User: The target is thioredoxin from Oceanispirochaeta: MTDLKDMQEIQDLMSSDGFHLFYLSRPACGVCTAVKEKVLVLLEDFPHIDSYYVNLDLVPEAAGQFSIFTIPAILLYVNGSEYVREARYLSITDLEHQIRRPYELAFNPS
The starting design is a 73-residue minibinder: NNPFKDKDGTFDEKLLKAVLRFRLKKQMKQGVKTIEEFIELNRDIIDELTEEEYQIALKILEEAMAEFRRENQ

A model of the two together, with the target as the first chain:
Amino acid sequence: MTDLKDMQEIQDLMSSDGFHLFYLSRPACGVCTAVKEKVLVLLEDFPHIDSYYVNLDLVPEAAGQFSIFTIPAILLYVNGSEYVREARYLSITDLEHQIRRPYELAFNPS
Amino acid sequence: NNPFKDKDGTFDEKLLKAVLRFRLKKQMKQGVKTIEEFIELNRDIIDELTEEEYQIALKILEEAMAEFRRENQ
Repeated sequence: MTDLKDMQEIQDLMSSDGFHLFYLSRPACGVCTAVKEKVLVLLEDFPHIDSYYVNLDLVPEAAGQFSIFTIPAILLYVNGSEYVREARYLSITDLEHQIRRPYELAFNPS
Repeated sequence: NNPFKDKDGTFDEKLLKAVLRFRLKKQMKQGVKTIEEFIELNRDIIDELTEEEYQIALKILEEAMAEFRRENQ
């Protein structure tokens, strides 16, 4: 995952082509590190997804921009459109299912 | 099997829009110029749509193609 420290960089990536996954957290979130590691393992199955870390202590305006009220939070943007939003007690199994549908339809035509 | 229907049989227009926009932009960069050409190259998803869903897809493609052409001007 790439560490994003600037709201303009986040906005540019949100609107860009491709699959962009944003992981939003804070250092004080005790479970966020373990969840992040599980997400990293999951993303090994999705090589065309670019992933990003957003530290809300460093980029607090991102919480408002994304309307994030709980952490950890995960957003998937596809060609400038939000498709997946998971937060709080996110399930890696549910996340995988939500990512896989658009990913396979986008990258695995028959 | 319609890949754009959830387990309840509810049509997921958000998924259709995301997939069509992604494929259209990619294929326009590869030389596709018309919606008819796109449809022929994407029969794998287009042929699974009902008539009503197909009309929704056409509207999405028309709007997306116009948008993407403006981005390239």
Where do they meet?

Reply: The binder's first helix and the loop before it lie against a largely hydrophobic target patch of Phe19, Val78, Tyr83, Pro102, Leu105, Ala106 and Phe107, bordered by Asp17, Asn79 and Arg101. All structures and binding outcomes here are computed predictions, not lab measurements.

User: The first step puts lysine in place of the binder's Arg23, which hydrogen-bonds to the backbone of target Leu105, and valine in place of Ile45, which grazes Leu105. Is the complex more or less stable?

Reply: Less stable, by prediction, with no reliable pose. Both side chains get shorter, but their effects can't be separated.

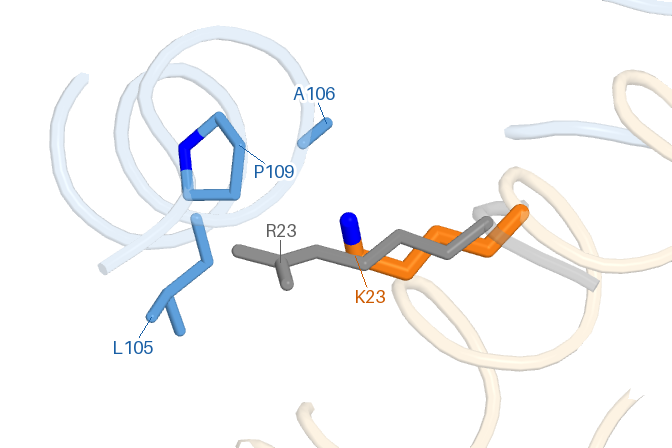
Lysine in place of Arg23 near Leu105 and Ala106, with the old side chain gray, the new one orange and target residues blue. In every panel, a dashed line is a polar contact in that particular model; the text goes by what most predictions agree on, which may be fewer bonds.

User: How does binding shift with glutamine in place of Lys25, which forms a salt bridge with target Asp17?

Reply: Predicted binding shifts upward, making this the best design so far. Gln25 hydrogen-bonds to target Asn79, while binder Asp6 gains a salt bridge to target Arg101 and binder Ala18 settles against target Tyr83. The benefit may come from how the whole binder sits.

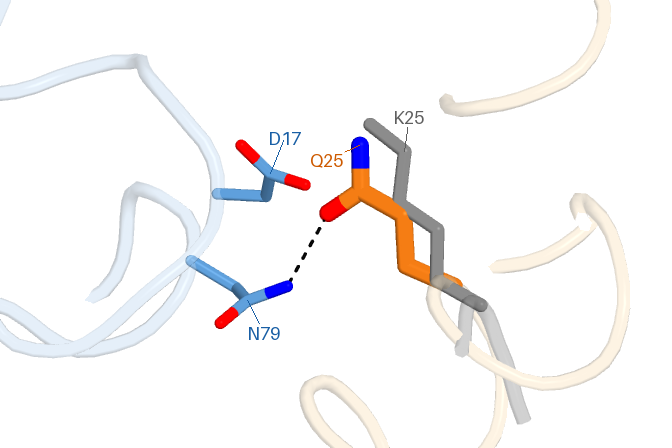
Glutamine in place of Lys25, with target Asp17 and Asn79.

User: Pro3 touches target Leu105 and hydrogen-bonds through its backbone to Arg101, while Lys14 rests on target Tyr83. Estimate the effect of leucine in place of Pro3 with histidine in place of Lys14.

Reply: They likely impair binding severely, and no dependable pose emerges. A looser loop or a poorer fit against Tyr83 could be responsible.

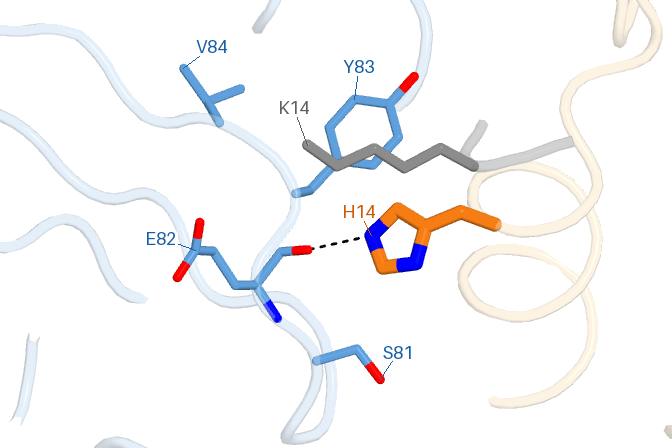
Histidine in place of Lys14, with target Glu82 and Tyr83.

User: Val19 sits against target Pro102 and Leu105, and Gln25 bonds to target Asn79. Would methionine in place of Val19 and arginine in place of Gln25 set the binder back?

Reply: Yes, predicted binding worsens greatly, and the placement becomes uncertain. Methionine may crowd the patch, though neither edit is tested alone.

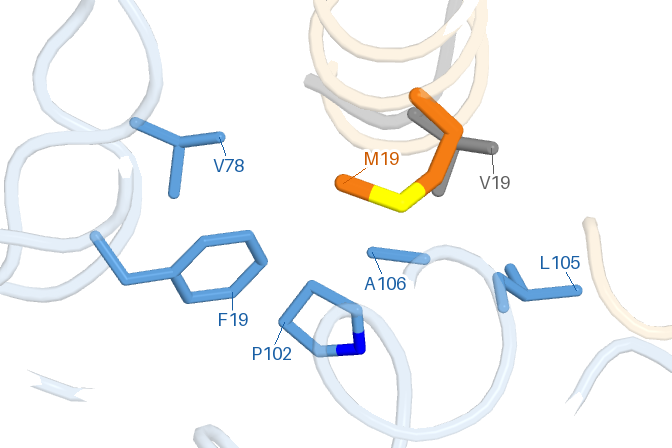
Methionine in place of Val19, with target Pro102 and Leu105.

User: Lys29 forms a salt bridge with target Asp17. Is arginine in place of Lys29 worth ordering over the best design so far?

Reply: No, expected binding drops. Arginine keeps that bridge, but the binder's Asp6 loses target Arg101 and its Ala18 leaves target Tyr83. The larger charged group perhaps nudges the helix.

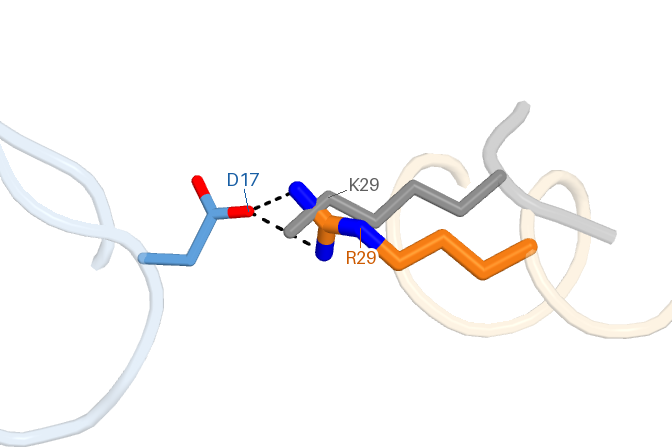
Arginine in place of Lys29, with target Asp17.

User: Leu15 nestles among target Tyr83, Arg101, Pro102 and Leu105. Would isoleucine in place of Leu15 mature affinity?

Reply: No, it sharply erodes predicted affinity, leaving no trustworthy pose. Isoleucine is equally large but branches closer to the backbone, which may suit this spot or the helix poorly.

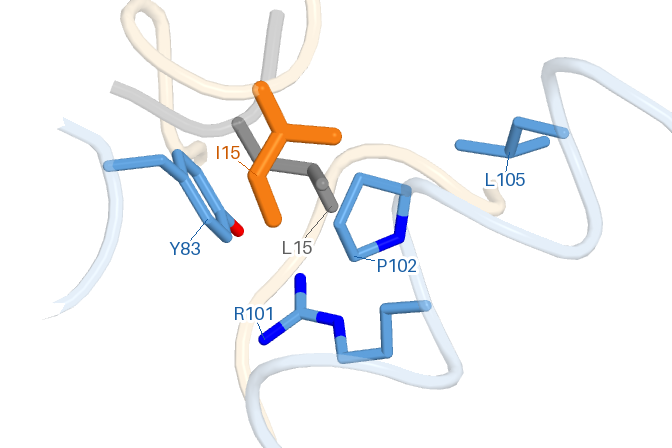
Isoleucine in place of Leu15, with target Tyr83, Arg101, Pro102 and Leu105.

User: Phe4 leans on target Leu105, and Ala18 on target Val78 and Tyr83. With alanine in place of Phe4 and serine in place of Ala18, how stable is the complex?

Reply: Less stable in the prediction, without a settled pose. One edit removes a ring and the other puts a hydroxyl against hydrophobic surface, so either might cost packing.

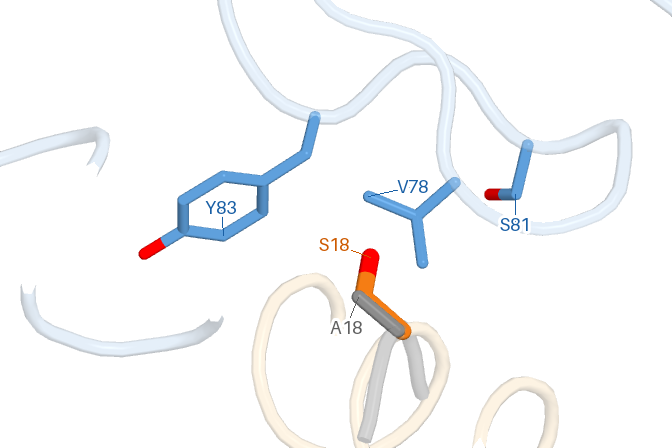
Serine in place of Ala18, overlaid on the earlier pose, with target Val78 and Tyr83.

User: At that same contact with Val78 and Tyr83, how does binding shift with valine in place of Ala18?

Reply: Upward, by prediction, and this becomes the best design so far. Valine touches the same two residues and probably fills the space better, although binder Arg21 loses a hydrogen bond to the backbone of target Asn79.

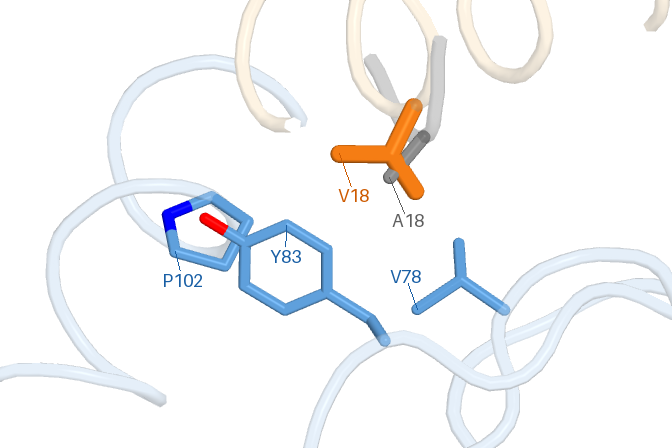
Valine in place of Ala18, with target Val78 and Tyr83.

User: Estimate what glutamine in place of Pro3 does, given proline's contacts with target Arg101 and Leu105.

Reply: It likely maintains binding, so the edit isn't kept. Both contacts survive, and a bond made through the backbone needn't depend on the side chain.

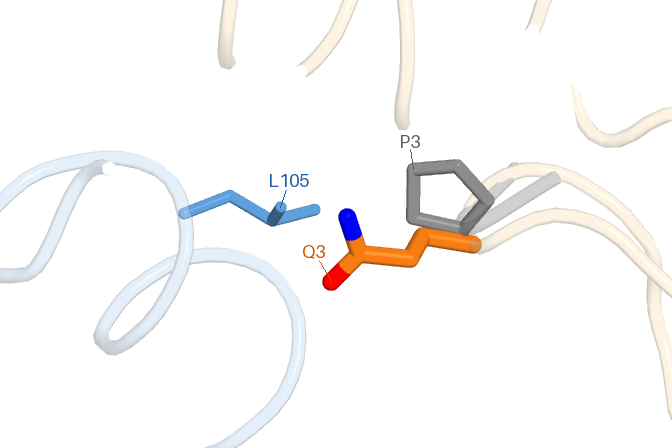
Glutamine in place of Pro3, with target Leu105.

User: Phe22 contacts target Phe19, Val78, Asn79, Ala106 and Phe107. Would leucine in place of Phe22 be a setback?

Reply: Yes, a large one for predicted binding, with no clear pose. Leucine is hydrophobic too, but probably can't fill this partly aromatic pocket as a flat ring does.

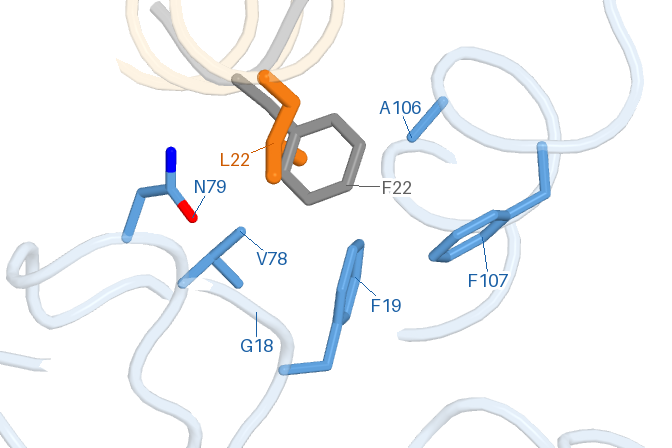
Leucine in place of Phe22, with target Phe19, Val78, Ala106 and Phe107.

User: Arg23 bonds to the backbone of target Leu105. Does a variant with glutamate in place of Arg23 bind better or worse?

Reply: Far worse, as modelled. Glu23 only brushes target Leu105 and Ala106, and new bonds from binder Arg21 to target Asn79 and Ser81 don't compensate. The exposed carbonyls at this target helix's end presumably favor a positive hydrogen-bond donor.

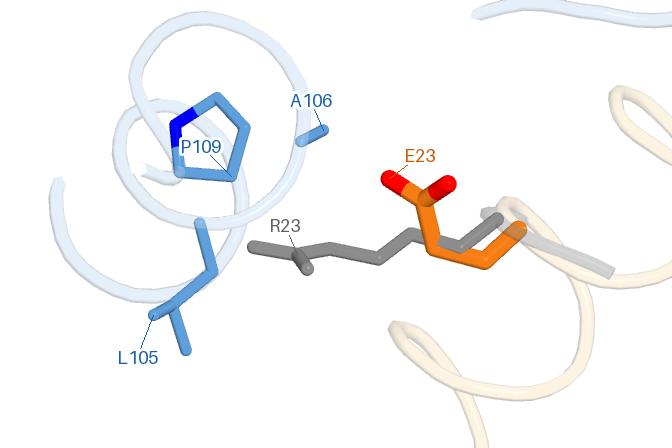
Glutamate in place of Arg23, with target Leu105 and Ala106.

User: Phe22 fills its pocket, and Gln25 now bonds to target Asp17 and Asn79. Would lysine in place of each mature affinity?

Reply: No, predicted affinity falls steeply and the pose is unresolved. Burying a charge at 22 is the likelier cause, though it isn't isolated.

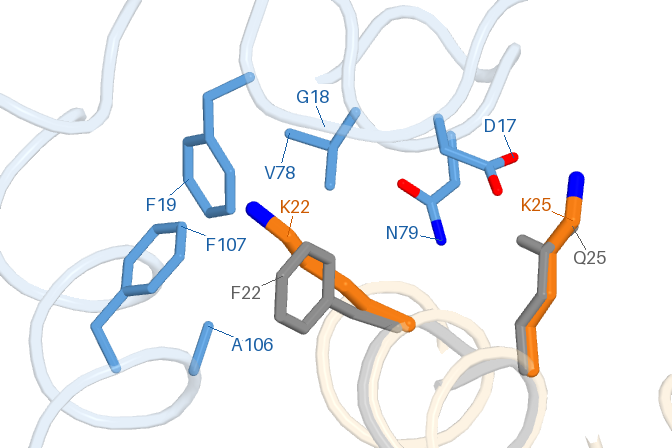
Lysine in place of Phe22 and Gln25, overlaid on the earlier pose, with target Asp17, Phe19, Asn79 and Phe107.

User: Asp6 has a salt bridge to target Arg101. With proline in place of Asp6, is the complex more or less stable?

Reply: About equally stable by computation, so Asp6 stays. Proline hardly reaches Arg101, and binder Pro3 loses its bond there too, suggesting these links are dispensable.

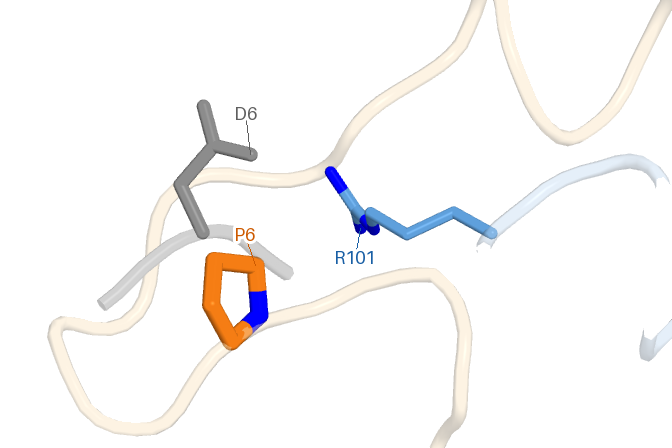
Proline in place of Asp6, with target Arg101.

User: Phe4 rests on target Leu105, and Arg23 bonds to its backbone. How does binding shift with tryptophan in place of Phe4 and proline in place of Arg23?

Reply: Far downward in the prediction, with no credible pose. Proline can't donate that bond and tends to break helices, but tryptophan's bulk may also contribute.

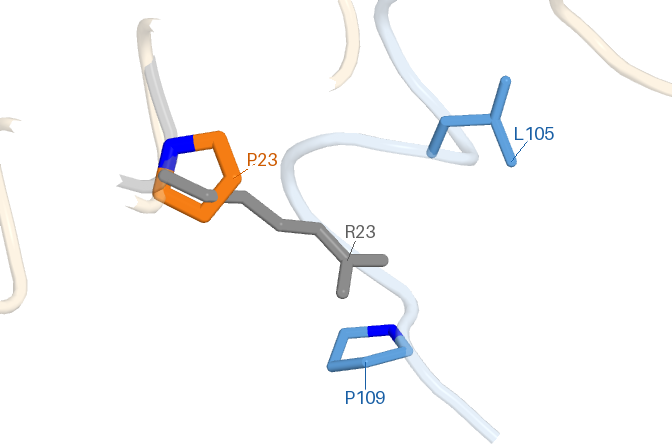
Proline in place of Arg23, overlaid on the earlier pose, with target Leu105 and Pro109.

User: Estimate the effect of tyrosine in place of Pro3, again at the contact with target Arg101 and Leu105.

Reply: It likely maintains binding and isn't carried forward. Tyrosine keeps both contacts, as glutamine does, so the position seems tolerant.

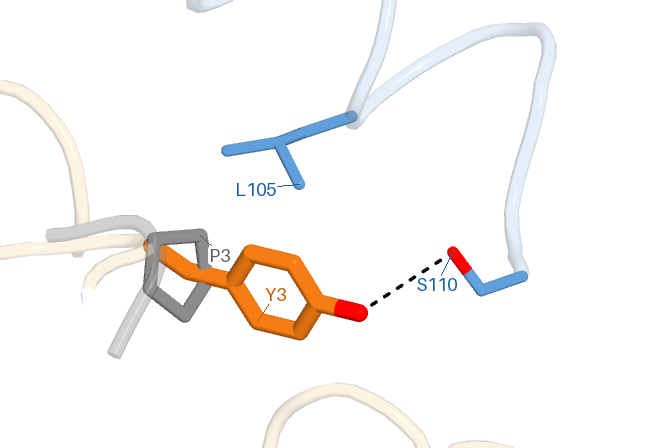
Tyrosine in place of Pro3, with target Leu105 and Ser110.

User: With Val18 present, Leu15 touches target Arg101, Pro102 and Leu105. Is isoleucine in place of Leu15 a setback here?

Reply: Yes, predicted binding again worsens greatly. This time isoleucine is modelled touching all three plus target Tyr83, so the contacts don't explain the loss. Its branching remains a plausible cause.

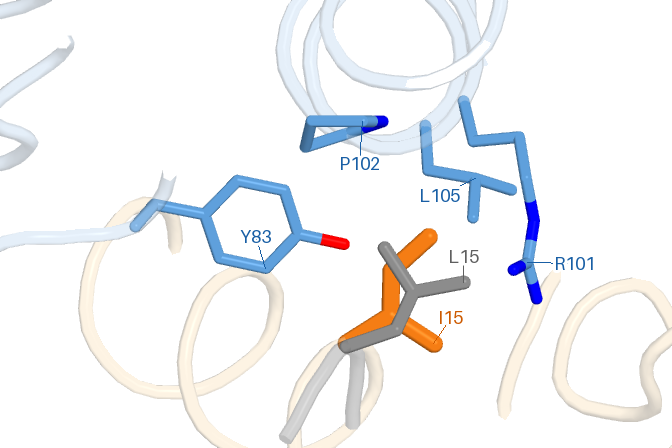
Isoleucine in place of Leu15, with target Tyr83, Arg101, Pro102 and Leu105.

User: Arg23 bonds to target Leu105, and Gln25 to target Asp17 and Asn79. With lysine in place of each, is binding better or worse?

Reply: Better, by prediction, giving a new best design so far. Lys23 keeps the backbone bond and Lys25 restores the salt bridge to Asp17. Neither earns sole credit. Lys23 also appears in the first step's weaker pair, and glutamine beats Lys25 in the second, so context seems to matter.

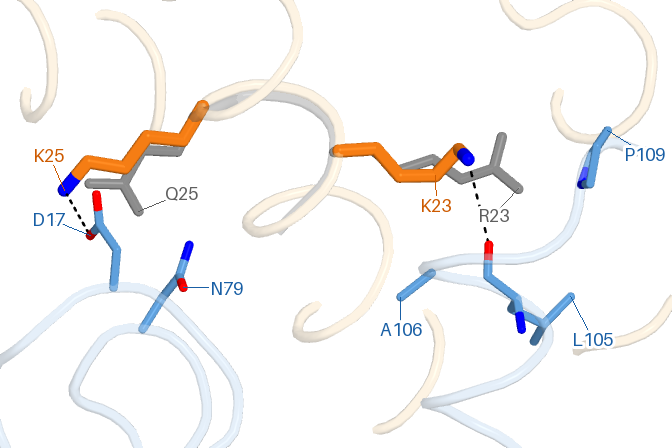
Lysine in place of Arg23 and Gln25, with target Asp17, Asn79, Leu105 and Ala106.

User: Lys25 pairs with target Asp17, while binder Thr50 has no lasting target contact. Would phenylalanine in place of Lys25 and asparagine in place of Thr50 mature affinity?

Reply: Yes, predicted affinity rises, and both edits are kept. Phe25 lies against target Asn79, while Asn50 makes no steady contact. Binder Arg21 regains its bond to Asn79's backbone, and binder Lys23 now packs against target Ala106. The ring is the likelier contributor, though untested alone.

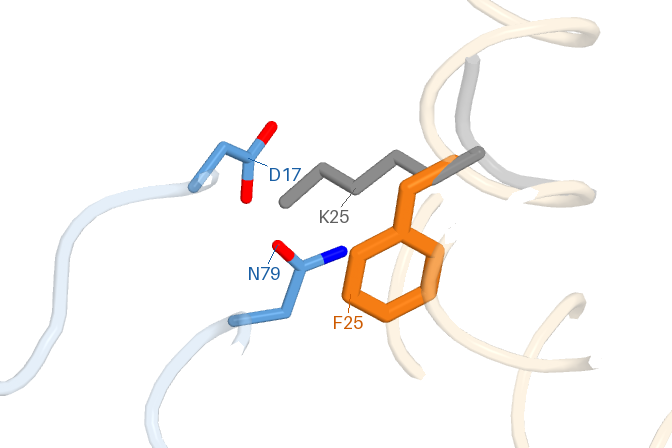
Phenylalanine in place of Lys25, with target Asp17 and Asn79.

User: Which design is best overall?

Reply: The one carrying Val18, Lys23, Phe25 and Asn50, which has a confidently modelled interface and far better predicted binding than the start: NNPFKDKDGTFDEKLLKVVLRFKLFKQMKQGVKTIEEFIELNRDIIDELNEEEYQIALKILEEAMAEFRRENQ

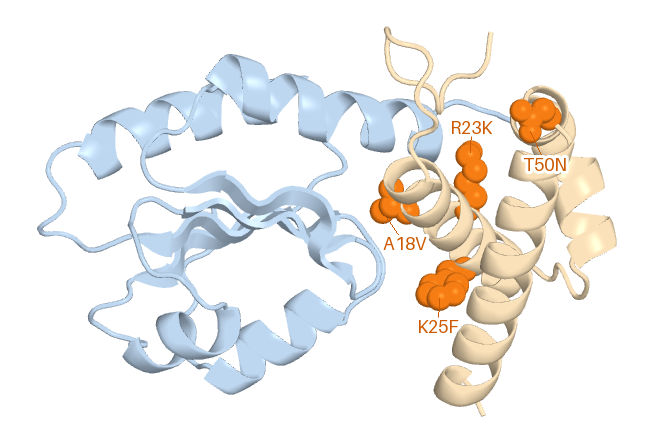
The whole final complex, target pale blue and binder pale orange, with side chains that differ from the start as orange spheres.

User: What does this target want from a binder?

Reply: The predictions favor a closely fitted hydrophobic helix face: leucine at binder position 15 against target Pro102 and Leu105, valine at 18 against Val78 and Tyr83, and phenylalanine at 22 in the pocket by Phe19 and Phe107. Binder Phe4 and Val19 also cover target Leu105, though they are only changed in pairs.

Around that core, they favor a positive donor at 23 for the backbone of target Leu105, and lysine at 29 for Asp17. Position 25 can take a polar residue or a ring beside target Asn79, and loop positions 3 and 6 allow some variety. They disfavor isoleucine at 15, leucine at 22, glutamate at 23 and arginine at 29, and probably also a charge at 22 or proline at 23.